Interviewer: The target is a domain sequence from a two-component regulator with a propeller domain, from Edaphobacter modestus: MWFATRDGLNRYDGNAFVVYKNSPNDSGSLSSNFLQDLMQDDHGYLWIATNTGANKFDPETERCTRYVHDPDNPNTLGGASVKSIAQDNRGSFWFGTEDSGLDKVDPRTGTFTHYRNDSDGQFVGRIIELIEDTHREIWFVGERGLFHLNQQTGHFPSCNQDWHQRRQCV

The starting minibinder is: MRYTDDEMLDLIEGMVRRTPSLAGVDRAAVRAQTERWLRAALAEAGGDRFEIVRQNDDIIKIRPARQDGQDEYSLPVLVILFNPKR

Backbone model:
């Protein structure tokens, strides 16, 4: 059992808790103790959203690969604070950022794609949460409402501003 | 009783630590027991300040309850994953 908290990552195996925190001198530790989301991918790695980036945590080695924003490198996260993480049905990861839209990463190549605008050219706004429905379709909830992620293209076919559709996914 | 977010997490963690070994226990039973403890902890800590959100069979989130005039849900204070693949 895993717990993402505002003060690190905890593992409970039925007997003991093991606590994982940021260590500034250890690049294989969490990027921050302030954890905002937790998911497990299809390979058993944990993906951890923080206020300073995302982390891929290997439960066997207990080590993180950090995905952090570098403003001088466009092949990194588009923003520092990651609110939510989801994996699409093609194995790519999506990061909902506080102020920079969505980022997609292919974990095999490390290539980032940034999605800031909808199909009408409007900024998608603050991302609050990525949600997987019962059909493994990904939606994101933000300040502009609810958007459906097209997993075949990684693009939104249209901006949905229908207030009632926001409630259907939350 | 007024609990801070950290005190809430400490209370929940303390309840989980008092659980006997979960080895060989059915996953649905562990989840149901954890949900019962979470509800008891939230009731003790001051009622409706927090809500439990079930995202799927593997994940439970606890977040501050949505307040009047708030356009969006607050960030989770705790995310629990029940199905480690390793």
């Amino acid at each position: 059992m895993w717990f993402a908290t505002r003060d690190g990552l905890n593992r409970y195996d039925g007997n003991a808790f093991v606590v994982y925190k940021n260590s500034p001198n250890d690049s294989g530790s969490l990027s921050s103790n302030f954890l905002q989301d937790l998911m497990q991918d299809d390979h058993g790695y944990l993906w951890i959203a923080t206020n300073t980036g995302a982390n891929k945590f290997d439960p066997e080695t207990e080590r993180c690969t950090r995905y952090v924003h570098d403003p001088d490198n466009p092949n990194t996260l588009g923003g520092a604070s990651v609110k939510s993480i989801a994996q699409d049905n093609r194995g790519s990861f999506w990061f909902g950022t506080e102020d920079s839209g969505l980022d997609k990463v292919d974990p095999r190549t490390g290539t980032f794609t940034h999605y800031r605008n909808d199909s009408d050219g409007q900024f998608v706004g603050r991302i609050i949460e990525l949600i997987e429905d019962t059909h493994r379709e990904i939606w994101f909830v933000g300040e502009r409402g609810l958007f459906h992620l097209n997993q075949q293209t990684g693009h939104f076919p249209s901006c949905n501003q229908d207030w009632h559709q926001r409630r259907q996914c939350v | 009783m007024r609990y801070t977010d950290d005190e809430m997490l400490d209370l929940i963690e303390g309840m989980v630590r008092r659980t006997p070994s979960l080895a060989g226990v059915d996953r649905a039973a562990v989840r149901a027991q954890t949900e019962r403890w979470l509800r008891a902890a939230l009731a003790e800590a001051g009622g409706d300040r927090f809500e439990i959100v079930r995202q799927n069979d593997d994940i439970i989130k606890i977040r501050p309850a949505r307040q009047d005039g708030q356009d969006e849900y607050s960030l989770p204070v705790l995310v629990i994953l029940f199905n480690p693949k390793r």

Where do they meet?

Designer: The binder's third strand pairs with the target's backbone at W2 and A4, and its first helix lies against target Y12 and F17. Binder K61 and R63 reach an acidic patch formed by target D37 and E129. All structures and binding outcomes here are computer predictions, not laboratory measurements.

Interviewer: What does R17K do? That arginine, in the binder's first helix, has no steady target contact.

Designer: It is predicted to be neutral. The lysine keeps the charge and makes no lasting contact either.

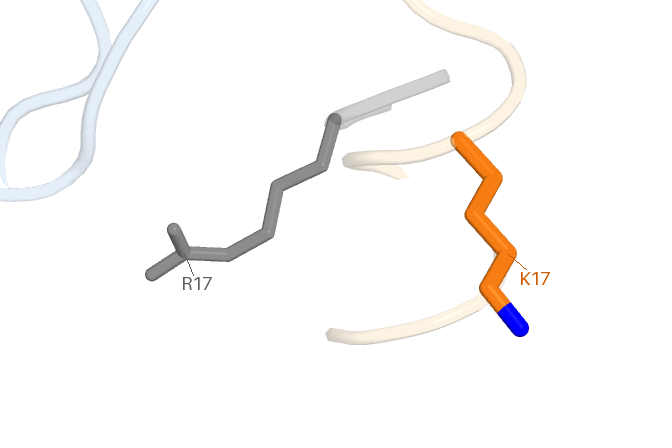
R17K with the old binder overlaid on the new pose, old side chain gray and new orange; target residues, blue in these close-ups, are too distant to appear. In every panel, a dashed line is a polar contact in that particular model; the discussion ignores those that don't recur across predictions.

Interviewer: And R63Y, in the second strand, where arginine forms a salt bridge with target E129?

Designer: The modelled interface is about as good as before. Tyrosine only grazes E129, so this bridge seems dispensable, perhaps because binder K61 also pairs with that glutamate.

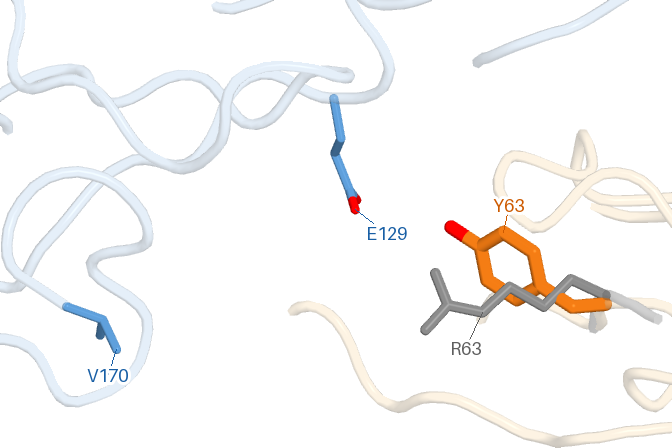
R63Y beside target E129 and V170.

Interviewer: Binder Q55, in the first strand, brushes target E129 and I131. What about Q55K?

Designer: Predicted binding holds level. Lysine gains a salt bridge with target D37 and a hydrogen bond to the backbone of target I85, but the acidic patch may already have enough positive partners.

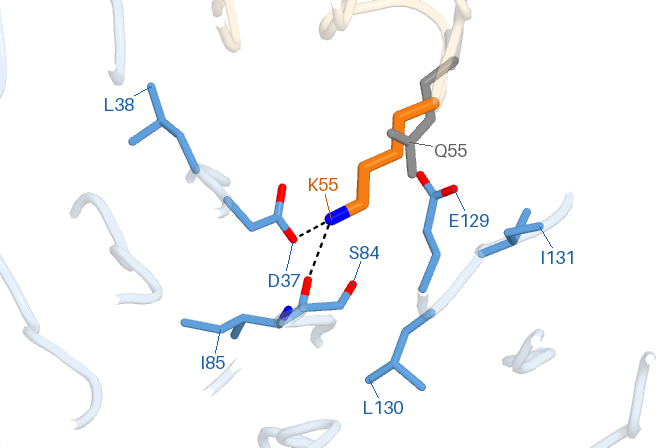
Q55K near target D37, I85 and E129.

Interviewer: How does E72I fare, in a binder loop resting on target I128?

Designer: It is computed to be neutral. Isoleucine also packs there, so the charge appears unnecessary. Elsewhere, binder V16 loses its contacts with target Y12 and F17.

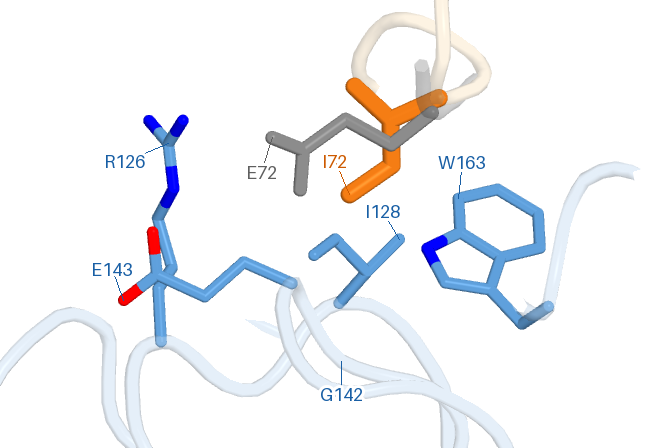
E72I near target R126, I128 and W163.

Interviewer: A29E changes a second-helix residue with no consistent target contact. Does it matter?

Designer: The mutant is no more or less likely to bind, by the model. The glutamate finds no steady partner on the target.

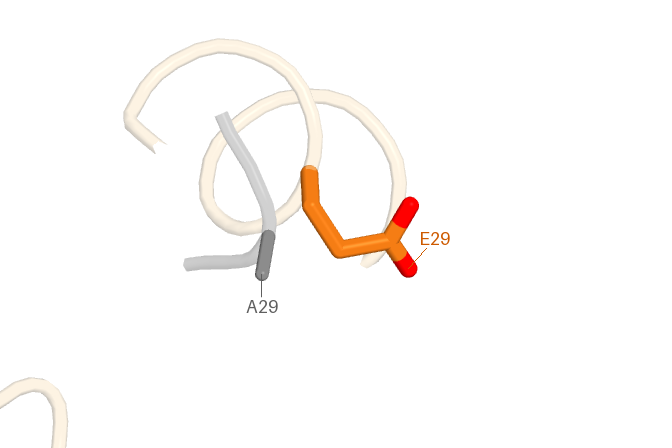
A29E, with no target residue close enough to draw.

Interviewer: Binder V16, in the first helix, packs against target Y12 and F17. What happens with V16I?

Designer: Predicted binding hardly moves. Isoleucine only skims target F3 and F17, so the extra carbon apparently buys no better fit.

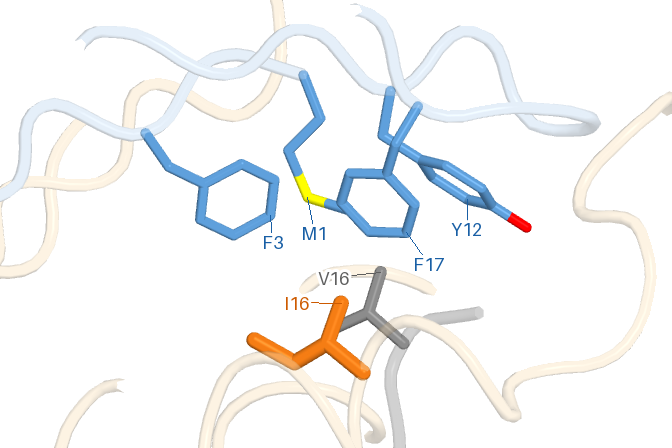
V16I among target F3, Y12 and F17.

Interviewer: Back at the glutamine that brushes target E129 and I131, what about Q55R?

Designer: This too is predicted to be neutral. Like lysine, arginine bridges to target D37, so a new salt bridge need not bring a gain. The starting sequence remains the best design so far.

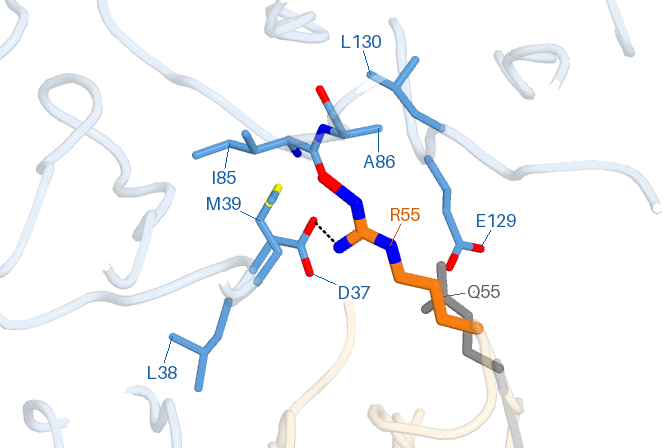
Q55R near target D37 and E129.

Interviewer: Binder D5, early in the first helix, lightly touches target R6. What does D5P do?

Designer: The modelled interface improves, making this the best design so far. Proline has no steady target contact, but binder L9 now packs on target F3, binder K61 hydrogen-bonds to the backbone of target Q36, and binder D71 pairs with target R126. Proline often suits a helix's first turn, so it may help indirectly by settling the helix.

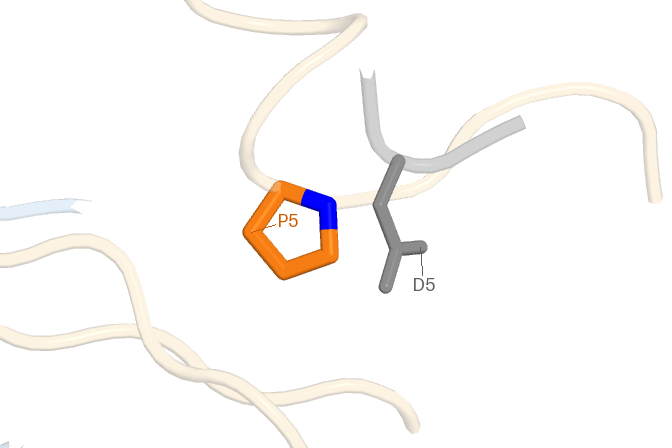
D5P with the old binder overlaid on the new pose and no target residue in range.

Interviewer: On that background, what about R54K? This first-strand arginine bridges to target D37 and E129.

Designer: It is computed to make little difference and is not kept. Lysine preserves both bridges and packs against E129, suggesting that either positive side chain serves.

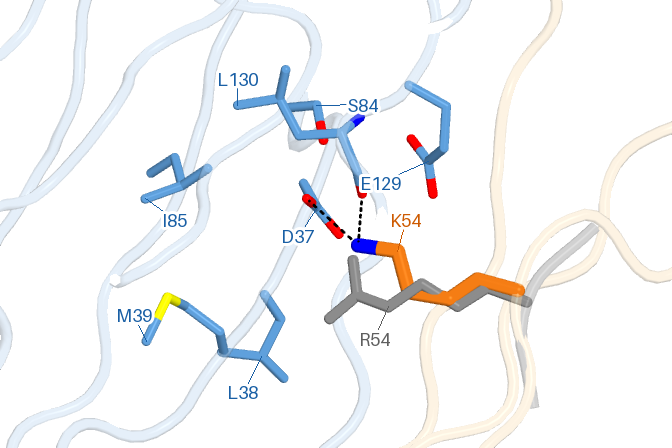
R54K beside target D37 and E129.

Interviewer: E13K reverses a charge in the first helix, where glutamate lies against target F17. What follows?

Designer: It is predicted to boost binding, and joins D5P in the best design so far. Lysine keeps the F17 contact and adds a hydrogen bond to target N10, while binder D6 and L9 gain contacts with target T5. Its long chain probably lets it lie on the ring while its tip reaches the asparagine.

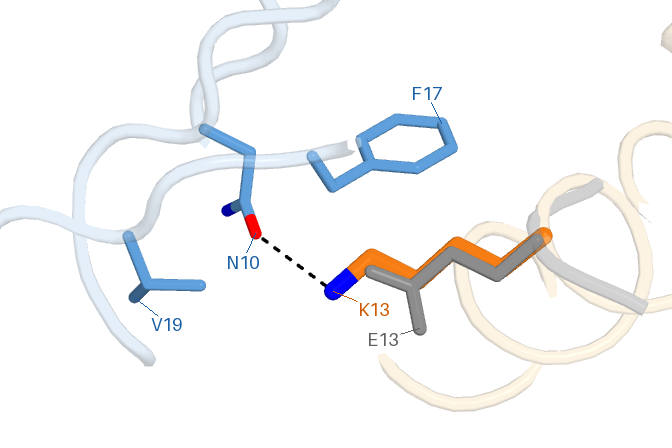
E13K near target N10, F17 and V19.

Interviewer: Binder I80, in the third strand, packs on target M1 and F3. How about I80Y?

Designer: The modelled interface deteriorates sharply. Tyrosine touches the same residues, but binder D6 loses its hydrogen bonds to target T5 and R6, and binder L22 leaves target Y12. The bulky ring may disturb how the neighboring helix and loop sit.

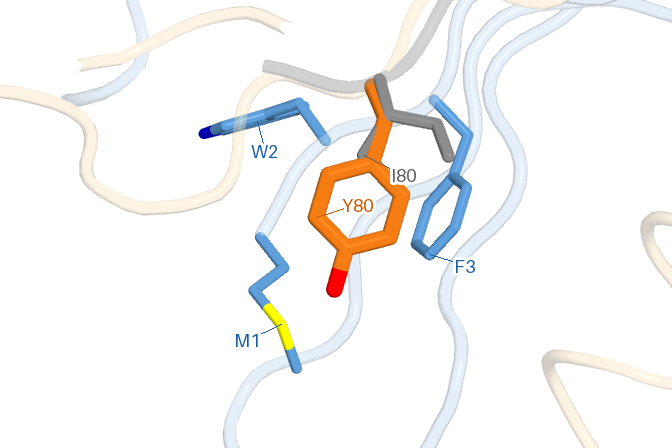
I80Y against target M1, W2 and F3.

Interviewer: And K85A, in the binder's tail, where lysine packs on target Q40 and makes a backbone hydrogen bond to it?

Designer: That mutant is less likely to bind, by the model. Alanine scarcely reaches Q40, the binder shifts, and its D6 hydrogen bonds go. The long side chain may help hold the tail in place.

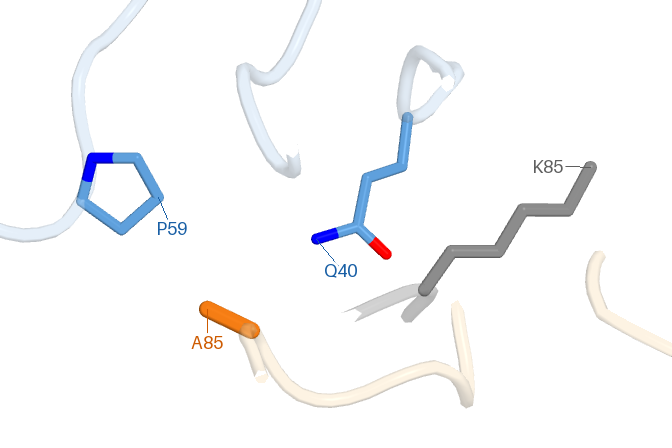
K85A near target Q40 and P59, with the old binder overlaid on the new pose.

Interviewer: What about D71V, at the loop aspartate that pairs with target R126?

Designer: It is computed to be unfavorable. Valine cannot form the salt bridge and finds no other steady contact, and the binder again moves. That charge pair plausibly tethers the loop.

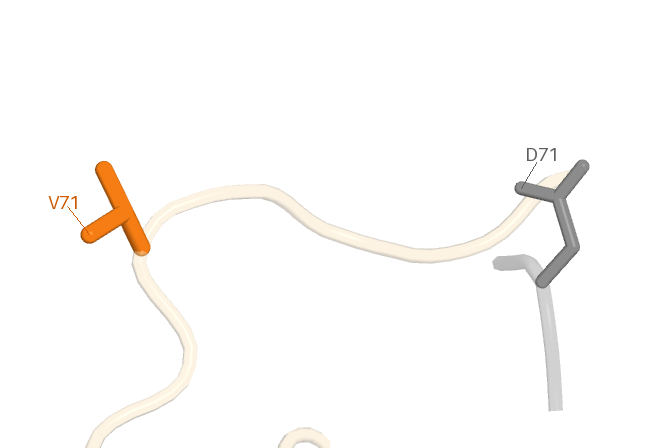
D71V with the old binder overlaid on the new pose and no target residue in range.

Interviewer: Binder P76, in the loop before the third strand, rests on target R6. What does P76L do?

Designer: It is predicted to diminish binding greatly. Leucine makes only a glancing contact with R6, binder L9 loses target F3, and the D6 hydrogen bonds disappear. Proline's rigidity probably shapes the approach to the strand.

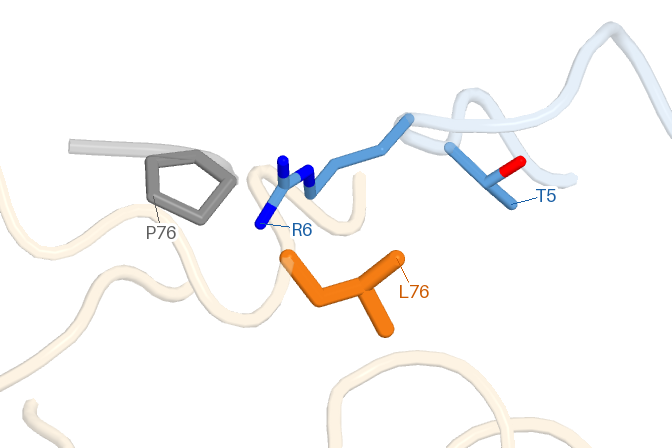
P76L near target T5 and R6, with the old binder overlaid on the new pose.

Interviewer: Binder L9, in the first helix, packs on target F3, T5 and N10. And L9T?

Designer: The mutation is predicted to be deleterious. Threonine keeps only T5, and is likely too short and polar to cover F3. The design with D5P and E13K stays in front.

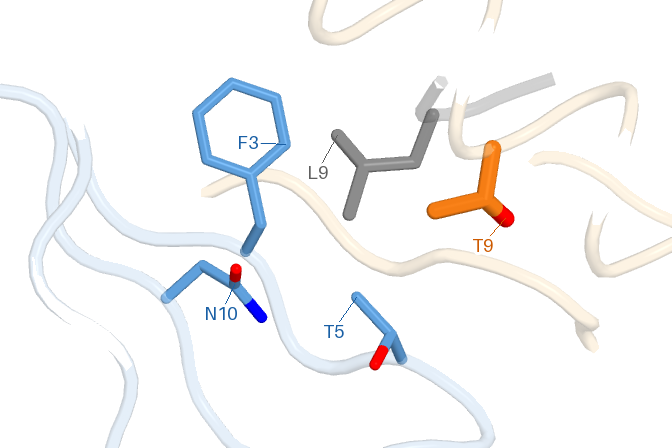
L9T near target F3, T5 and N10.

Interviewer: Binder Y73, in a loop, lies against target R126, I127, I128 and E143, with hydrogen bonds involving the backbone at target K83 and E143. What about Y73W?

Designer: The modelled interface improves greatly, and the mutation is kept. Tryptophan retains that packing and the K83 bond, extends its packing to target K83, E98 and G142, and hydrogen-bonds to the backbone of I127 in place of E143. The larger ring seems to fill this pocket more completely.

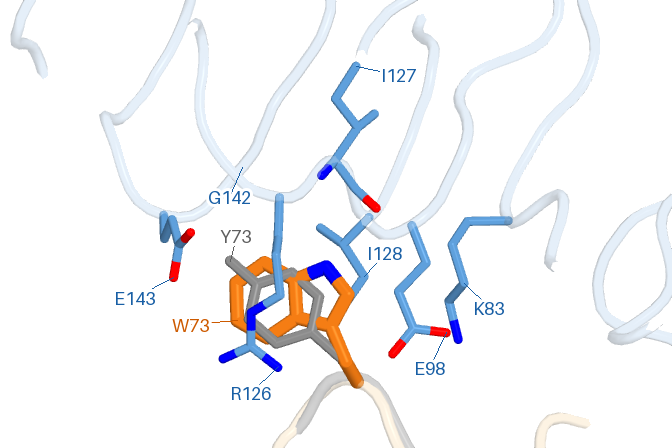
Y73W among target K83, E98, R126, I127, I128, G142 and E143.

Interviewer: Which design is best overall?

Designer: The one carrying D5P, E13K and Y73W. Its interface is confidently modelled, and it is predicted to bind far better than the start: MRYTPDEMLDLIKGMVRRTPSLAGVDRAAVRAQTERWLRAALAEAGGDRFEIVRQNDDIIKIRPARQDGQDEWSLPVLVILFNPKR

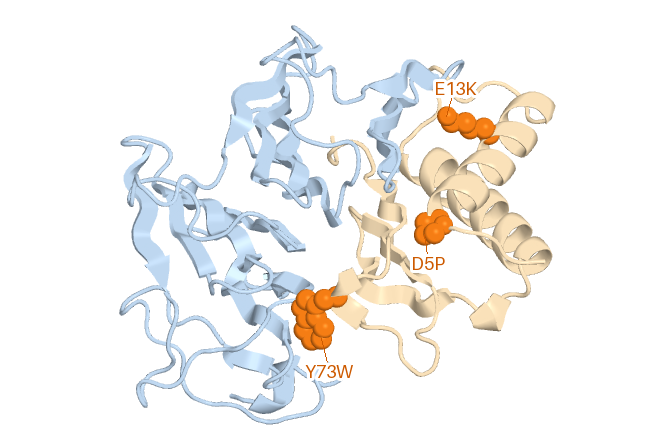
The final complex, target pale blue and binder pale orange, with side chains that differ from the start as orange spheres.

Interviewer: What does this target want from a binder?

Designer: The predictions favor a strand that pairs with target W2 and A4 through binder V79 and L81, with isoleucine at 80 against target M1 and F3. In the preceding loop they favor aspartate at 71 for target R126, tryptophan at 73 for the pocket around target I127, and proline at 76. The first helix does best with proline at 5, leucine at 9 over target F3, and lysine at 13 by target N10 and F17.

Positive side chains at binder 54 and 61 meet target D37 and E129, while adding another at 55 brings no predicted gain. The predictions argue against tyrosine at 80, leucine at 76, removing the charge at 71, or shortening the side chains at 9 and 85.